The target is a FAS1-like dehydratase domain-containing protein from Propionibacteriales.

Target sequence: MPITAEHVGRRYPDTPEYVVSRAKIAEFAAALGDDNPAYAGDHPIAPPTFAAVIAAQAWGALFSDAELGLALNRIIHGEQNFTFHRPLTDGDAVISRLTIEKVRNRGQMDWITVLVDLTVDGQTVCESRSTLMHTREASHD

Starting nanobody, numbered sequentially rather than by an antibody scheme: QVQLQESGGGLVQAGGSLRLSCAASGSYIFFNLVGWYRQAPGKQREFVAISFLSDTKYAGSVKGRFTISRDNAKNTVYLQMNSLEPEDTAVYYCNVLTIYGSYWGQGTQVTVSA

The predicted pose of the binder on its target:
């Protein structure tokens, strides 16, 4: 069945814990070509967009949910936003959780807001919101 | 985890064009930093282009000639190479950086003849 407003609030299982390391922060910053000194040293913070790569691990459950009728080849990723309560830092043990936050259906198009909540010790550090536009497959027998 | 398969390399004359493809499997790569690197014989692997979310970045030597792009629906990254020069001759590698590792393809040879 296609995704509808009835799926709003559907929450998927927590991801495995991911521990942010200074080595990975450095690798990511280097790959971006970003030499901001905040990403190095004794107590580095992660570049803000590092949250996207952590949140990525939560998305598999959404695309595996057979009840939604979502197909990767019919999705356009729209807006991507991050809201931080504090920066991610070396040593943060992050658990992520994906929730379907909004769904709007218009004809053969579904407009979906996906929230991934990144938590450390049960406290939200970052909220990742993605807007997707999904085109339903045309009915055909 | 992420497996990458490059294609599209070959022999081309200077001034010509090629398009490289990198098909990813094992994970949805939209949220990951993806890029192209190259290595000429006897030289270090060097940065060519990256794409991350809506951002792109290029090495100065290829800016204006090369274009990185994605087709998220096909889980594939492209490198369009125009106005090729003999100095562009190298093995080109696709890379995806995830929280669990940096994943590389096996490379595709690009040879630009004078």
């Amino acid at each position: 069945m296609p995704i509808t407003a009835e799926h709003v609030g559907r929450r998927y299982p927590d991801t495995p814990e991911y521990v942010v390391s200074r080595a990975k922060i450095a690798e990511f910053a280097a790959a971006l070509g970003d030499d901001n000194p905040a990403y190095a040293g004794d107590h580095p913070i992660a570049p803000p967009t590092f949250a996207a790569v952590i949140a990525a691990q939560a998305w598999g459950a959404l695309f595996s949910d057979a009840e939604l009728g979502l197909a990767l080849n019919r999705i356009i990723h729209g807006e991507q936003n991050f809201t931080f309560h504090r920066p991610l830092t070396d040593g943060d043990a992050v658990i992520s959780r994906l929730t379907i936050e909004k769904v709007r259906n218009r004809g053969q198009m579904d407009w979906i807001t996906v929230l991934v909540d990144l938590t450390v010790d049960g406290q939200t550090v970052c909220e990742s919101r993605s807007t997707l536009m999904h085109t339903r497959e045309a009915s055909h027998d | 985890q992420v497996q990458l398969q490059e294609s599209g390399g070959g022999l081309v004359q200077a001034g010509g064009s090629l398009r490289l493809s990198c098909a990813a499997s094992g994970s949805y790569i939209f949220f990951n930093l993806v890029g192209w690197y190259r290595q000429a014989p006897g030289k270090q692997r060097e940065f060519v282009a990256i794409s991350f979310l809506s951002d792109t970045k290029y090495a100065g030597s290829v800016k204006g000639r090369f274009t990185i792009s994605r087709d998220n629906a096909k889980n594939t990254v492209y490198l369009q190479m125009n106005s090729l020069e003999p100095e562009d001759t190298a093995v080109y590698y696709c890379n995806v950086l995830t929280i669990y590792g940096s994943y590389w393809g096996q490379g595709t040879q690009v040879t630009v003849s004078a």

However plausible they look, the structures and binding effects described here are computed predictions, not measurements.

## Step 1: Position 52

With leucine in place of Phe52 in CDR2, the binder ranks better than the starting design. The phenyl ring lies against target Phe28, Thr49, Ala52 and Val53, whereas leucine keeps only Phe28 and Thr49. Fewer contacts can evidently accompany a better result, perhaps because the smaller side chain fits this helical surface more easily. This design becomes the incumbent, the best so far, on which the next change is made.

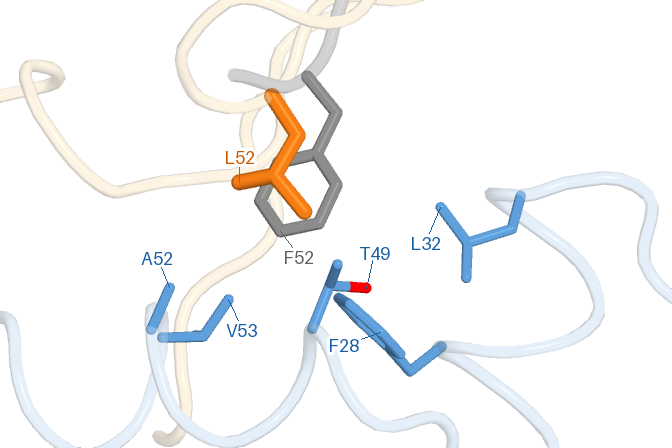
Leucine in place of Phe52, with the old side chain gray, the new one orange, and target Phe28, Thr49, Ala52 and Val53 blue. Throughout, dashed lines are the polar contacts of just the one model drawn; the text counts only contacts that most of the models share.

## Step 2: Positions 31, 33 and 97

Tyrosine in place of Phe31 and serine in place of Leu33 in CDR1, with phenylalanine in place of Leu97 in CDR3, leave the ranking about level. Tyr31 adds target Gly60 and Phe63 to its neighbors, and Phe97 adds target Lys24, Ala31 and Val53. Ser33, however, largely gives up leucine's hold on target Phe28, Ala31 and Leu32, and CDR2 loses contacts too. Gains and losses may cancel, and the incumbent stays.

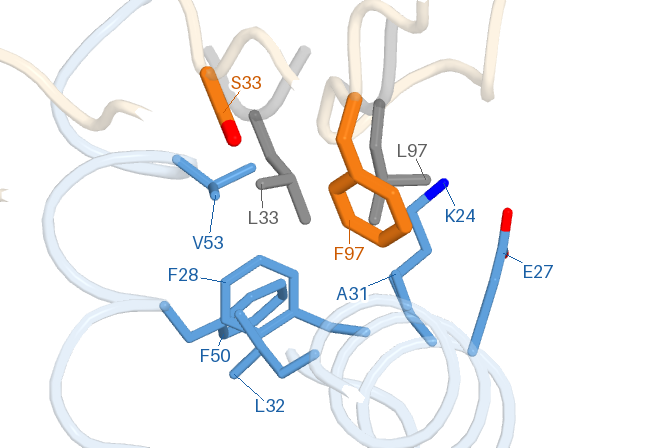
Phenylalanine in place of Leu97 and serine in place of Leu33, near target Lys24, Glu27, Phe28, Ala31 and Leu32.

## Step 3: Position 56

Phenylalanine in place of Thr56 in CDR2 is predicted to bind about as well as the incumbent. Neither residue makes lasting contact with the target, so the added hydrophobic surface seems to have nothing to rest against. The change is not kept.

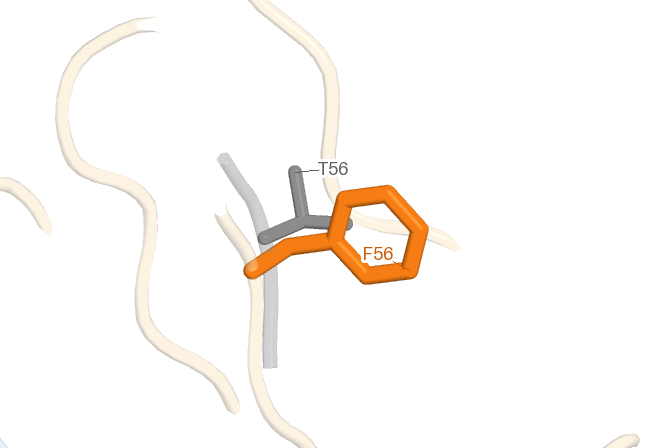
Phenylalanine in place of Thr56, with no target residue near enough to draw.

## Step 4: Position 30

Serine in place of Phe30 in CDR1 underperforms heavily in silico. The ring rests against target His77; serine forms a hydrogen bond to that histidine instead, and binder Phe31 also comes into contact with it. A hydrogen bond must compete with water, and this one probably cannot repay the loss of a large nonpolar surface. Phe30 stays.

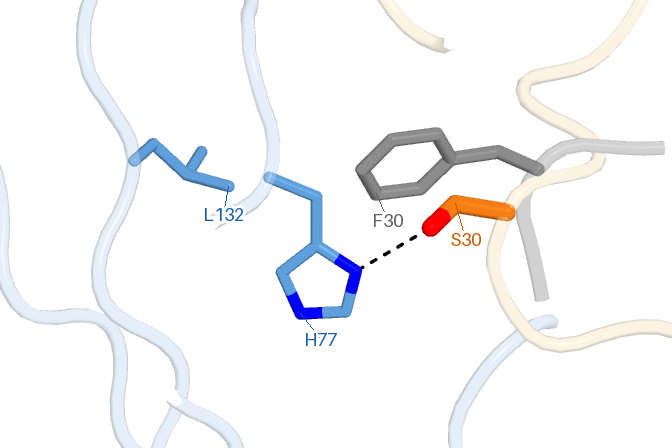
Serine in place of Phe30, beside target His77 and Leu132.

## Step 5: Positions 33, 97 and 99

Arginine in place of Leu33, isoleucine in place of Leu97 and methionine in place of Ile99 together rank far worse. In the incumbent, these CDR1 and CDR3 residues cover a largely helical patch that includes target Phe28, Val53 and Ile54. The variant binds in a different modelled pose: Arg33 hydrogen-bonds to the backbone of target Asn73 and Ile75, Met99 meets target Gly78, and Ile97 has no stable partner. No single change can be blamed for the move, and all are discarded.

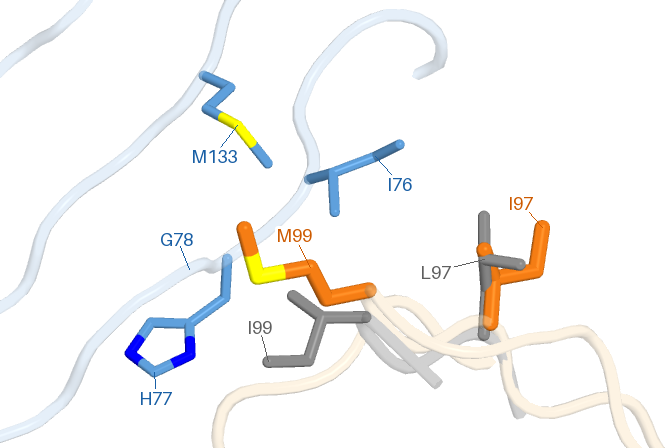
Methionine in place of Ile99 and isoleucine in place of Leu97, with the old binder overlaid on the new pose near target Ile76, His77, Gly78 and Met133.

## Step 6: Positions 33, 98 and 100

A design with valine in place of Leu33, tryptophan in place of Thr98 and threonine in place of Tyr100 is predicted to bind much worse. The shorter Val33 reaches target Phe28 but no longer Ala31 or Leu32. In CDR3, Trp98 merely preserves a backbone hydrogen bond to target Lys24, and Thr100 loses tyrosine's bond to target Gln57. Thinner packing at position 33 is one plausible cause, though it is not isolated. The incumbent stands.

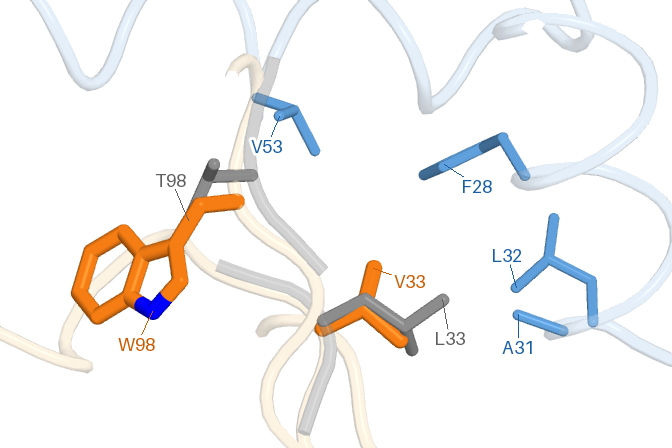
Valine in place of Leu33 and tryptophan in place of Thr98, with target Phe28, Ala31, Leu32 and Val53.

## Step 7: Positions 30, 31 and 50

Methionine in place of Phe30, isoleucine in place of Phe31 and arginine in place of Ile50 underperform as a set in silico. Position 30 trades target His77 for Trp59, while Ile31 keeps target Ala56 and Trp59 and adds Ala52. In CDR2, Arg50 stays against target Leu32 and gains a hydrogen bond to its backbone. Losing the aromatic rings in CDR1 may outweigh that gain. The set is dropped.

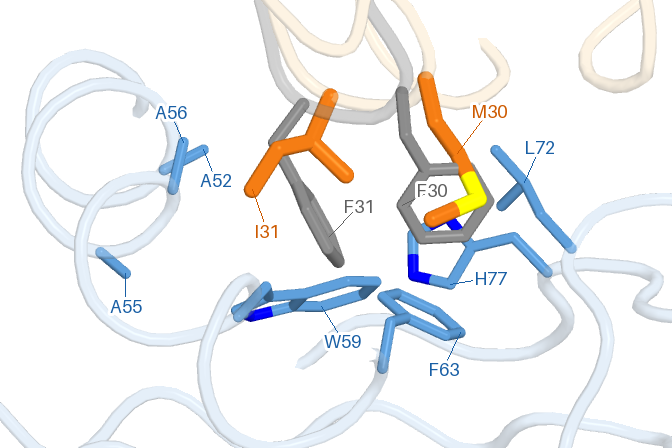
Isoleucine in place of Phe31 and methionine in place of Phe30, among target Ala52, Ala56, Trp59, Phe63 and His77.

## Step 8: Position 30

Glycine in place of Phe30 ranks worse and is not kept. Without a side chain, the residue only grazes target His77, although binder Phe31 again picks up that contact. As with serine, the missing ring is the likely cost. The contacts do not explain why serine fares worse than glycine.

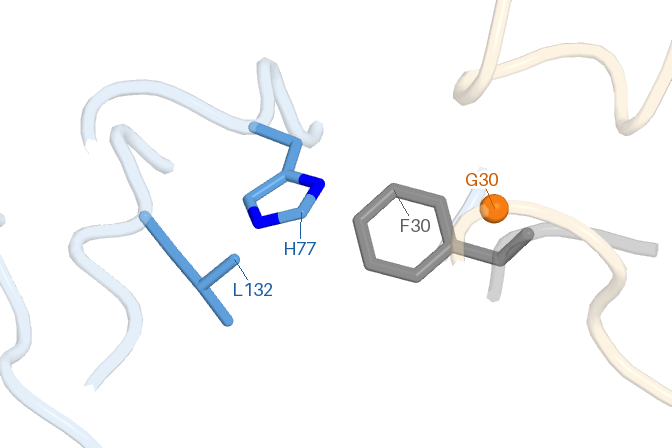
Glycine in place of Phe30, beside target His77 and Leu132.

## Step 9: Position 99

With threonine in place of Ile99, predicted binding is far worse. Threonine still touches target Tyr18, Val53 and Ile54 but loses Gln57. Both side chains branch at the beta carbon, yet threonine is smaller and brings a hydroxyl into a mostly nonpolar site. Stripping water from that hydroxyl while filling less space probably accounts for the penalty. Ile99 stays.

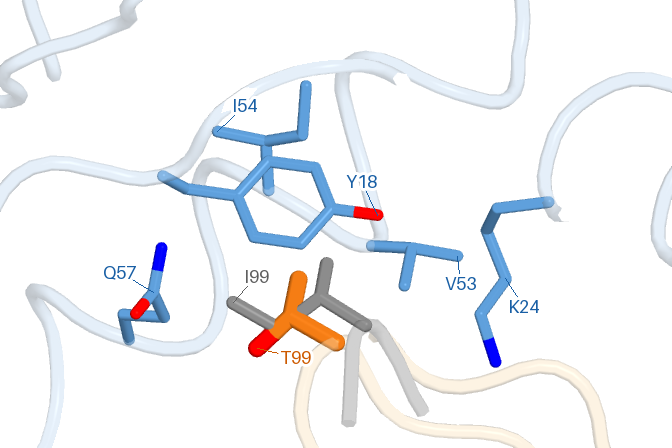
Threonine in place of Ile99, among target Tyr18, Val53, Ile54 and Gln57.

## Step 10: Positions 53, 99 and 102

Proline in place of Leu53 in CDR2, with histidine in place of Ile99 and threonine in place of Ser102 in CDR3, ranks far below the incumbent. The variant cannot be placed reliably on the target, so its contacts are unknown. Leu53 had lain against target Ala52, Gln80 and Phe82, while Ser102 had only brushed target Glu27. Proline may distort CDR2, and polar histidine may suit the Ile99 site poorly, but both ideas are conjecture. Nothing carries forward.

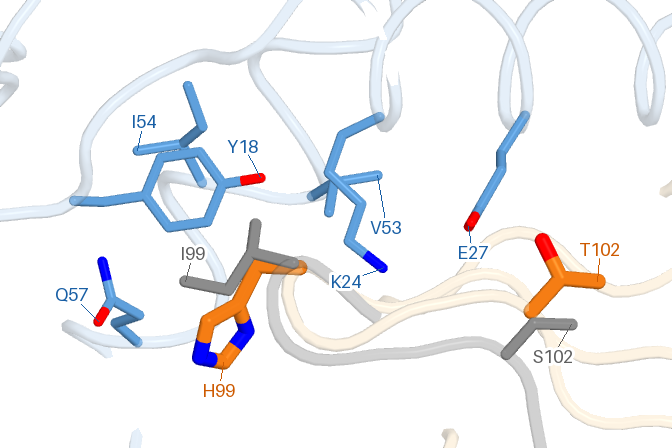
Histidine in place of Ile99 and threonine in place of Ser102, with target Tyr18, Lys24, Glu27, Val53 and Ile54.

## Step 11: Positions 31, 50 and 97

Tyrosine in place of Phe31, tryptophan in place of Ile50 and asparagine in place of Leu97 together outperform the incumbent in silico. Tyr31 keeps its ring against target Ala56 and Trp59 and adds hydrogen bonds to Gln80 and Ser130 on the target's strands. Trp50 retains contact with target Leu32 and bonds to its backbone. Asn97 exchanges leucine's packing against target Glu27 and Phe28 for hydrogen bonds to Lys24 and Glu27, charged residues that suit an amide.

Each new polar group appears to find a partner, which may explain the gain. Credit belongs to the combination, since Tyr31 also appears in the level result of step 2. This design is the new incumbent.

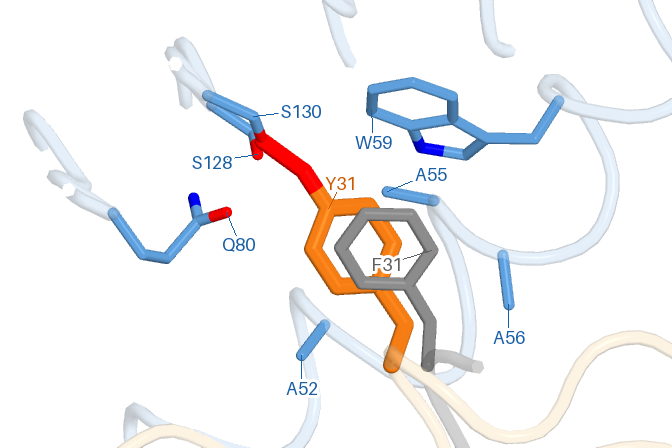
Tyrosine in place of Phe31, near target Ala56, Trp59, Gln80 and Ser130.

## Step 12: Positions 33, 50 and 99

Given tryptophan in place of Leu33, proline in place of Trp50 and leucine in place of Ile99, the nanobody is predicted to bind far worse. Trp33 keeps leucine's partners, and Leu99 even adds target Phe50 and a backbone hydrogen bond to target Tyr18. But Pro50 lets go of target Leu32, binder Tyr31 loses its bond to target Ser130, and binder Leu53 leaves target Ala52 and Phe82. Proline, which lacks a backbone NH, could be unsettling CDR2, though the other changes may contribute. The incumbent is retained.

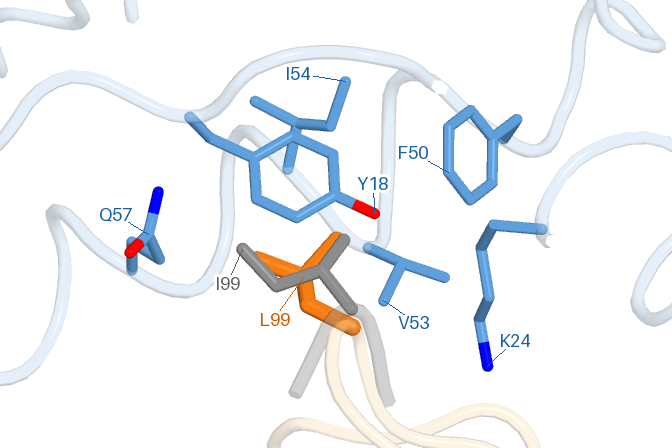
Leucine in place of Ile99, among target Tyr18, Phe50, Val53, Ile54 and Gln57.

## Step 13: Position 52

Phenylalanine in place of Leu52, a return to the starting residue, ranks worse. Leucine now touches only target Thr49; the ring adds target Phe28 and Val53, and binder Phe30 gains target Ile75 and Leu132. These extra contacts do not explain the decline, but the result agrees with step 1 in a different background. Leu52 stays.

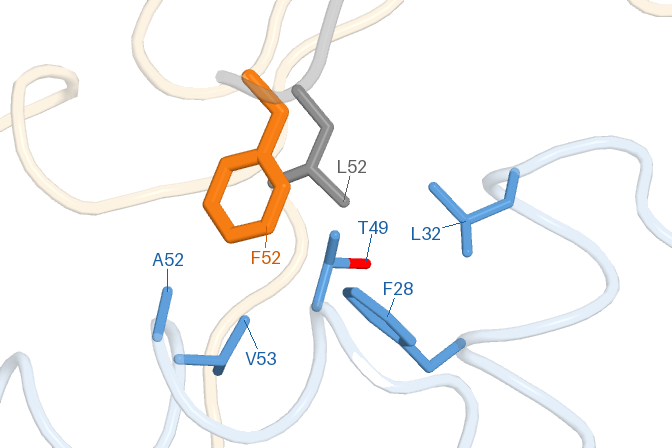
Phenylalanine in place of Leu52, near target Phe28, Thr49 and Val53.

## Step 14: Position 100

Glutamine in place of Tyr100 performs about the same in silico. Tyrosine leans on target Gln57 and hydrogen-bonds to it, whereas glutamine makes no persistent contact. That interaction therefore seems to contribute little, possibly because water can satisfy the same groups. The incumbent keeps Tyr100.

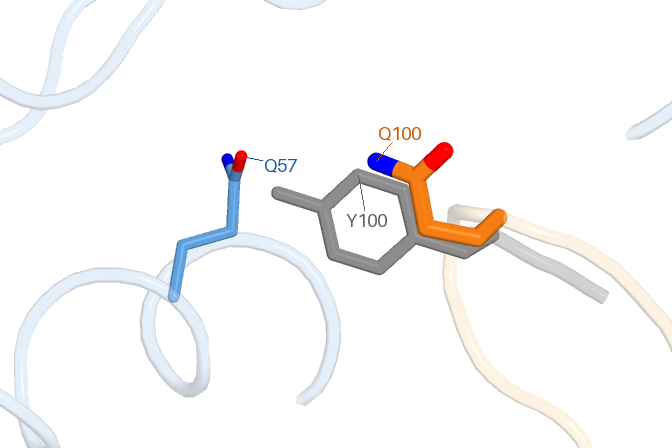
Glutamine in place of Tyr100, with target Gln57.

## Step 15: Position 32

Lysine in place of Asn32 in CDR1 is predicted to bind worse and is set aside. Asparagine lightly touches target Val53 and Ala56, and lysine finds no steady partner. A long, charged side chain may be unwelcome beside this nonpolar patch, though such faint contacts are thin evidence.

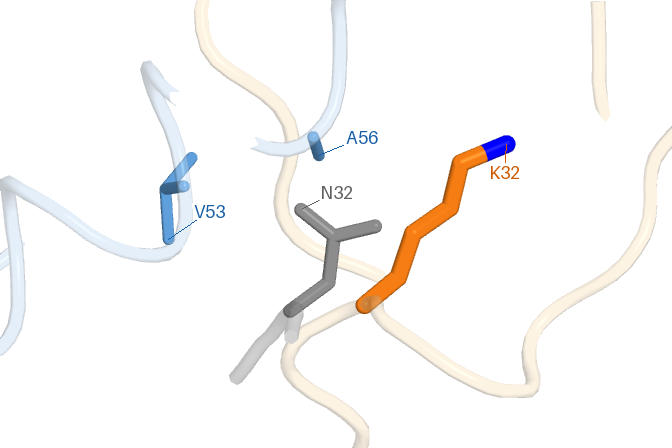
Lysine in place of Asn32, near target Val53 and Ala56.

## Step 16: Position 28

With methionine in place of Tyr28 in CDR1, the design ranks better and becomes the incumbent. Tyrosine sits against target Leu72, while methionine only skims target Gly60, Phe63 and Leu72. Elsewhere, the binder's framework residue Ala73 gains contact with target Leu72, and binder Ile99 gains a backbone hydrogen bond to target Tyr18. The flexible side chain may help indirectly, by letting the rest of the binder settle.

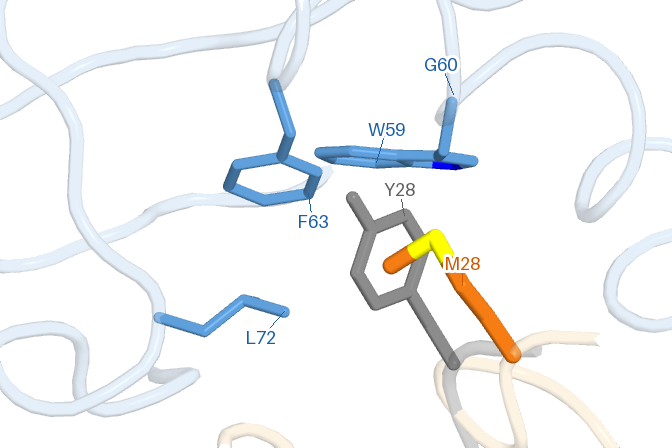
Methionine in place of Tyr28, near target Trp59, Gly60, Phe63 and Leu72.

## What the predictions favor

The best design overall carries Met28, Tyr31, Trp50, Leu52 and Asn97. It ranks far better than the starting nanobody, and its interface is predicted with confidence.

Final sequence: QVQLQESGGGLVQAGGSLRLSCAASGSMIFYNLVGWYRQAPGKQREFVAWSLLSDTKYAGSVKGRFTISRDNAKNTVYLQMNSLEPEDTAVYYCNVNTIYGSYWGQGTQVTVSA

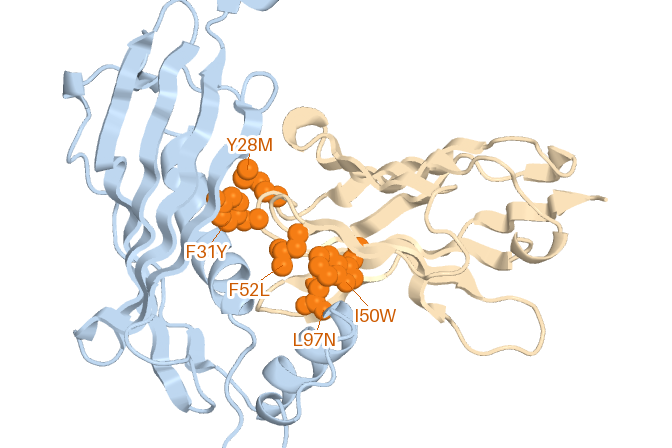
The final complex, with the target pale blue, the binder pale orange and the side chains that differ from the start as orange spheres.

The predictions favor a hydrophobic core of contacts, and single changes point most clearly to binder positions 30 and 99. Position 30 does best with a large nonpolar ring, which in the final design meets target Trp59, Phe63 and Leu72. Position 99 favors isoleucine against target Tyr18, Phe50, Val53 and Ile54. Binder Leu33 and Leu53 extend this packing, although they are only ever changed alongside other residues. At binder positions 52 and 28, leucine and methionine respectively are preferred to the original aromatics.

Around that core, the predictions favor polar groups with partners, supported here as a set: binder Tyr31 with target His77, Gln80 and Ser130, binder Trp50 with the backbone of target Leu32, and binder Asn97 with target Lys24 and Glu27. Binder positions 56 and 100 seem indifferent to the single changes tried.

The predictions argue against small residues at binder position 30, a polar side chain at 99, lysine at 32 and phenylalanine at 52, and more tentatively against proline at 50 or 53. They also warn against judging a change by added contacts alone, since several designs gain contacts or hydrogen bonds and still rank worse.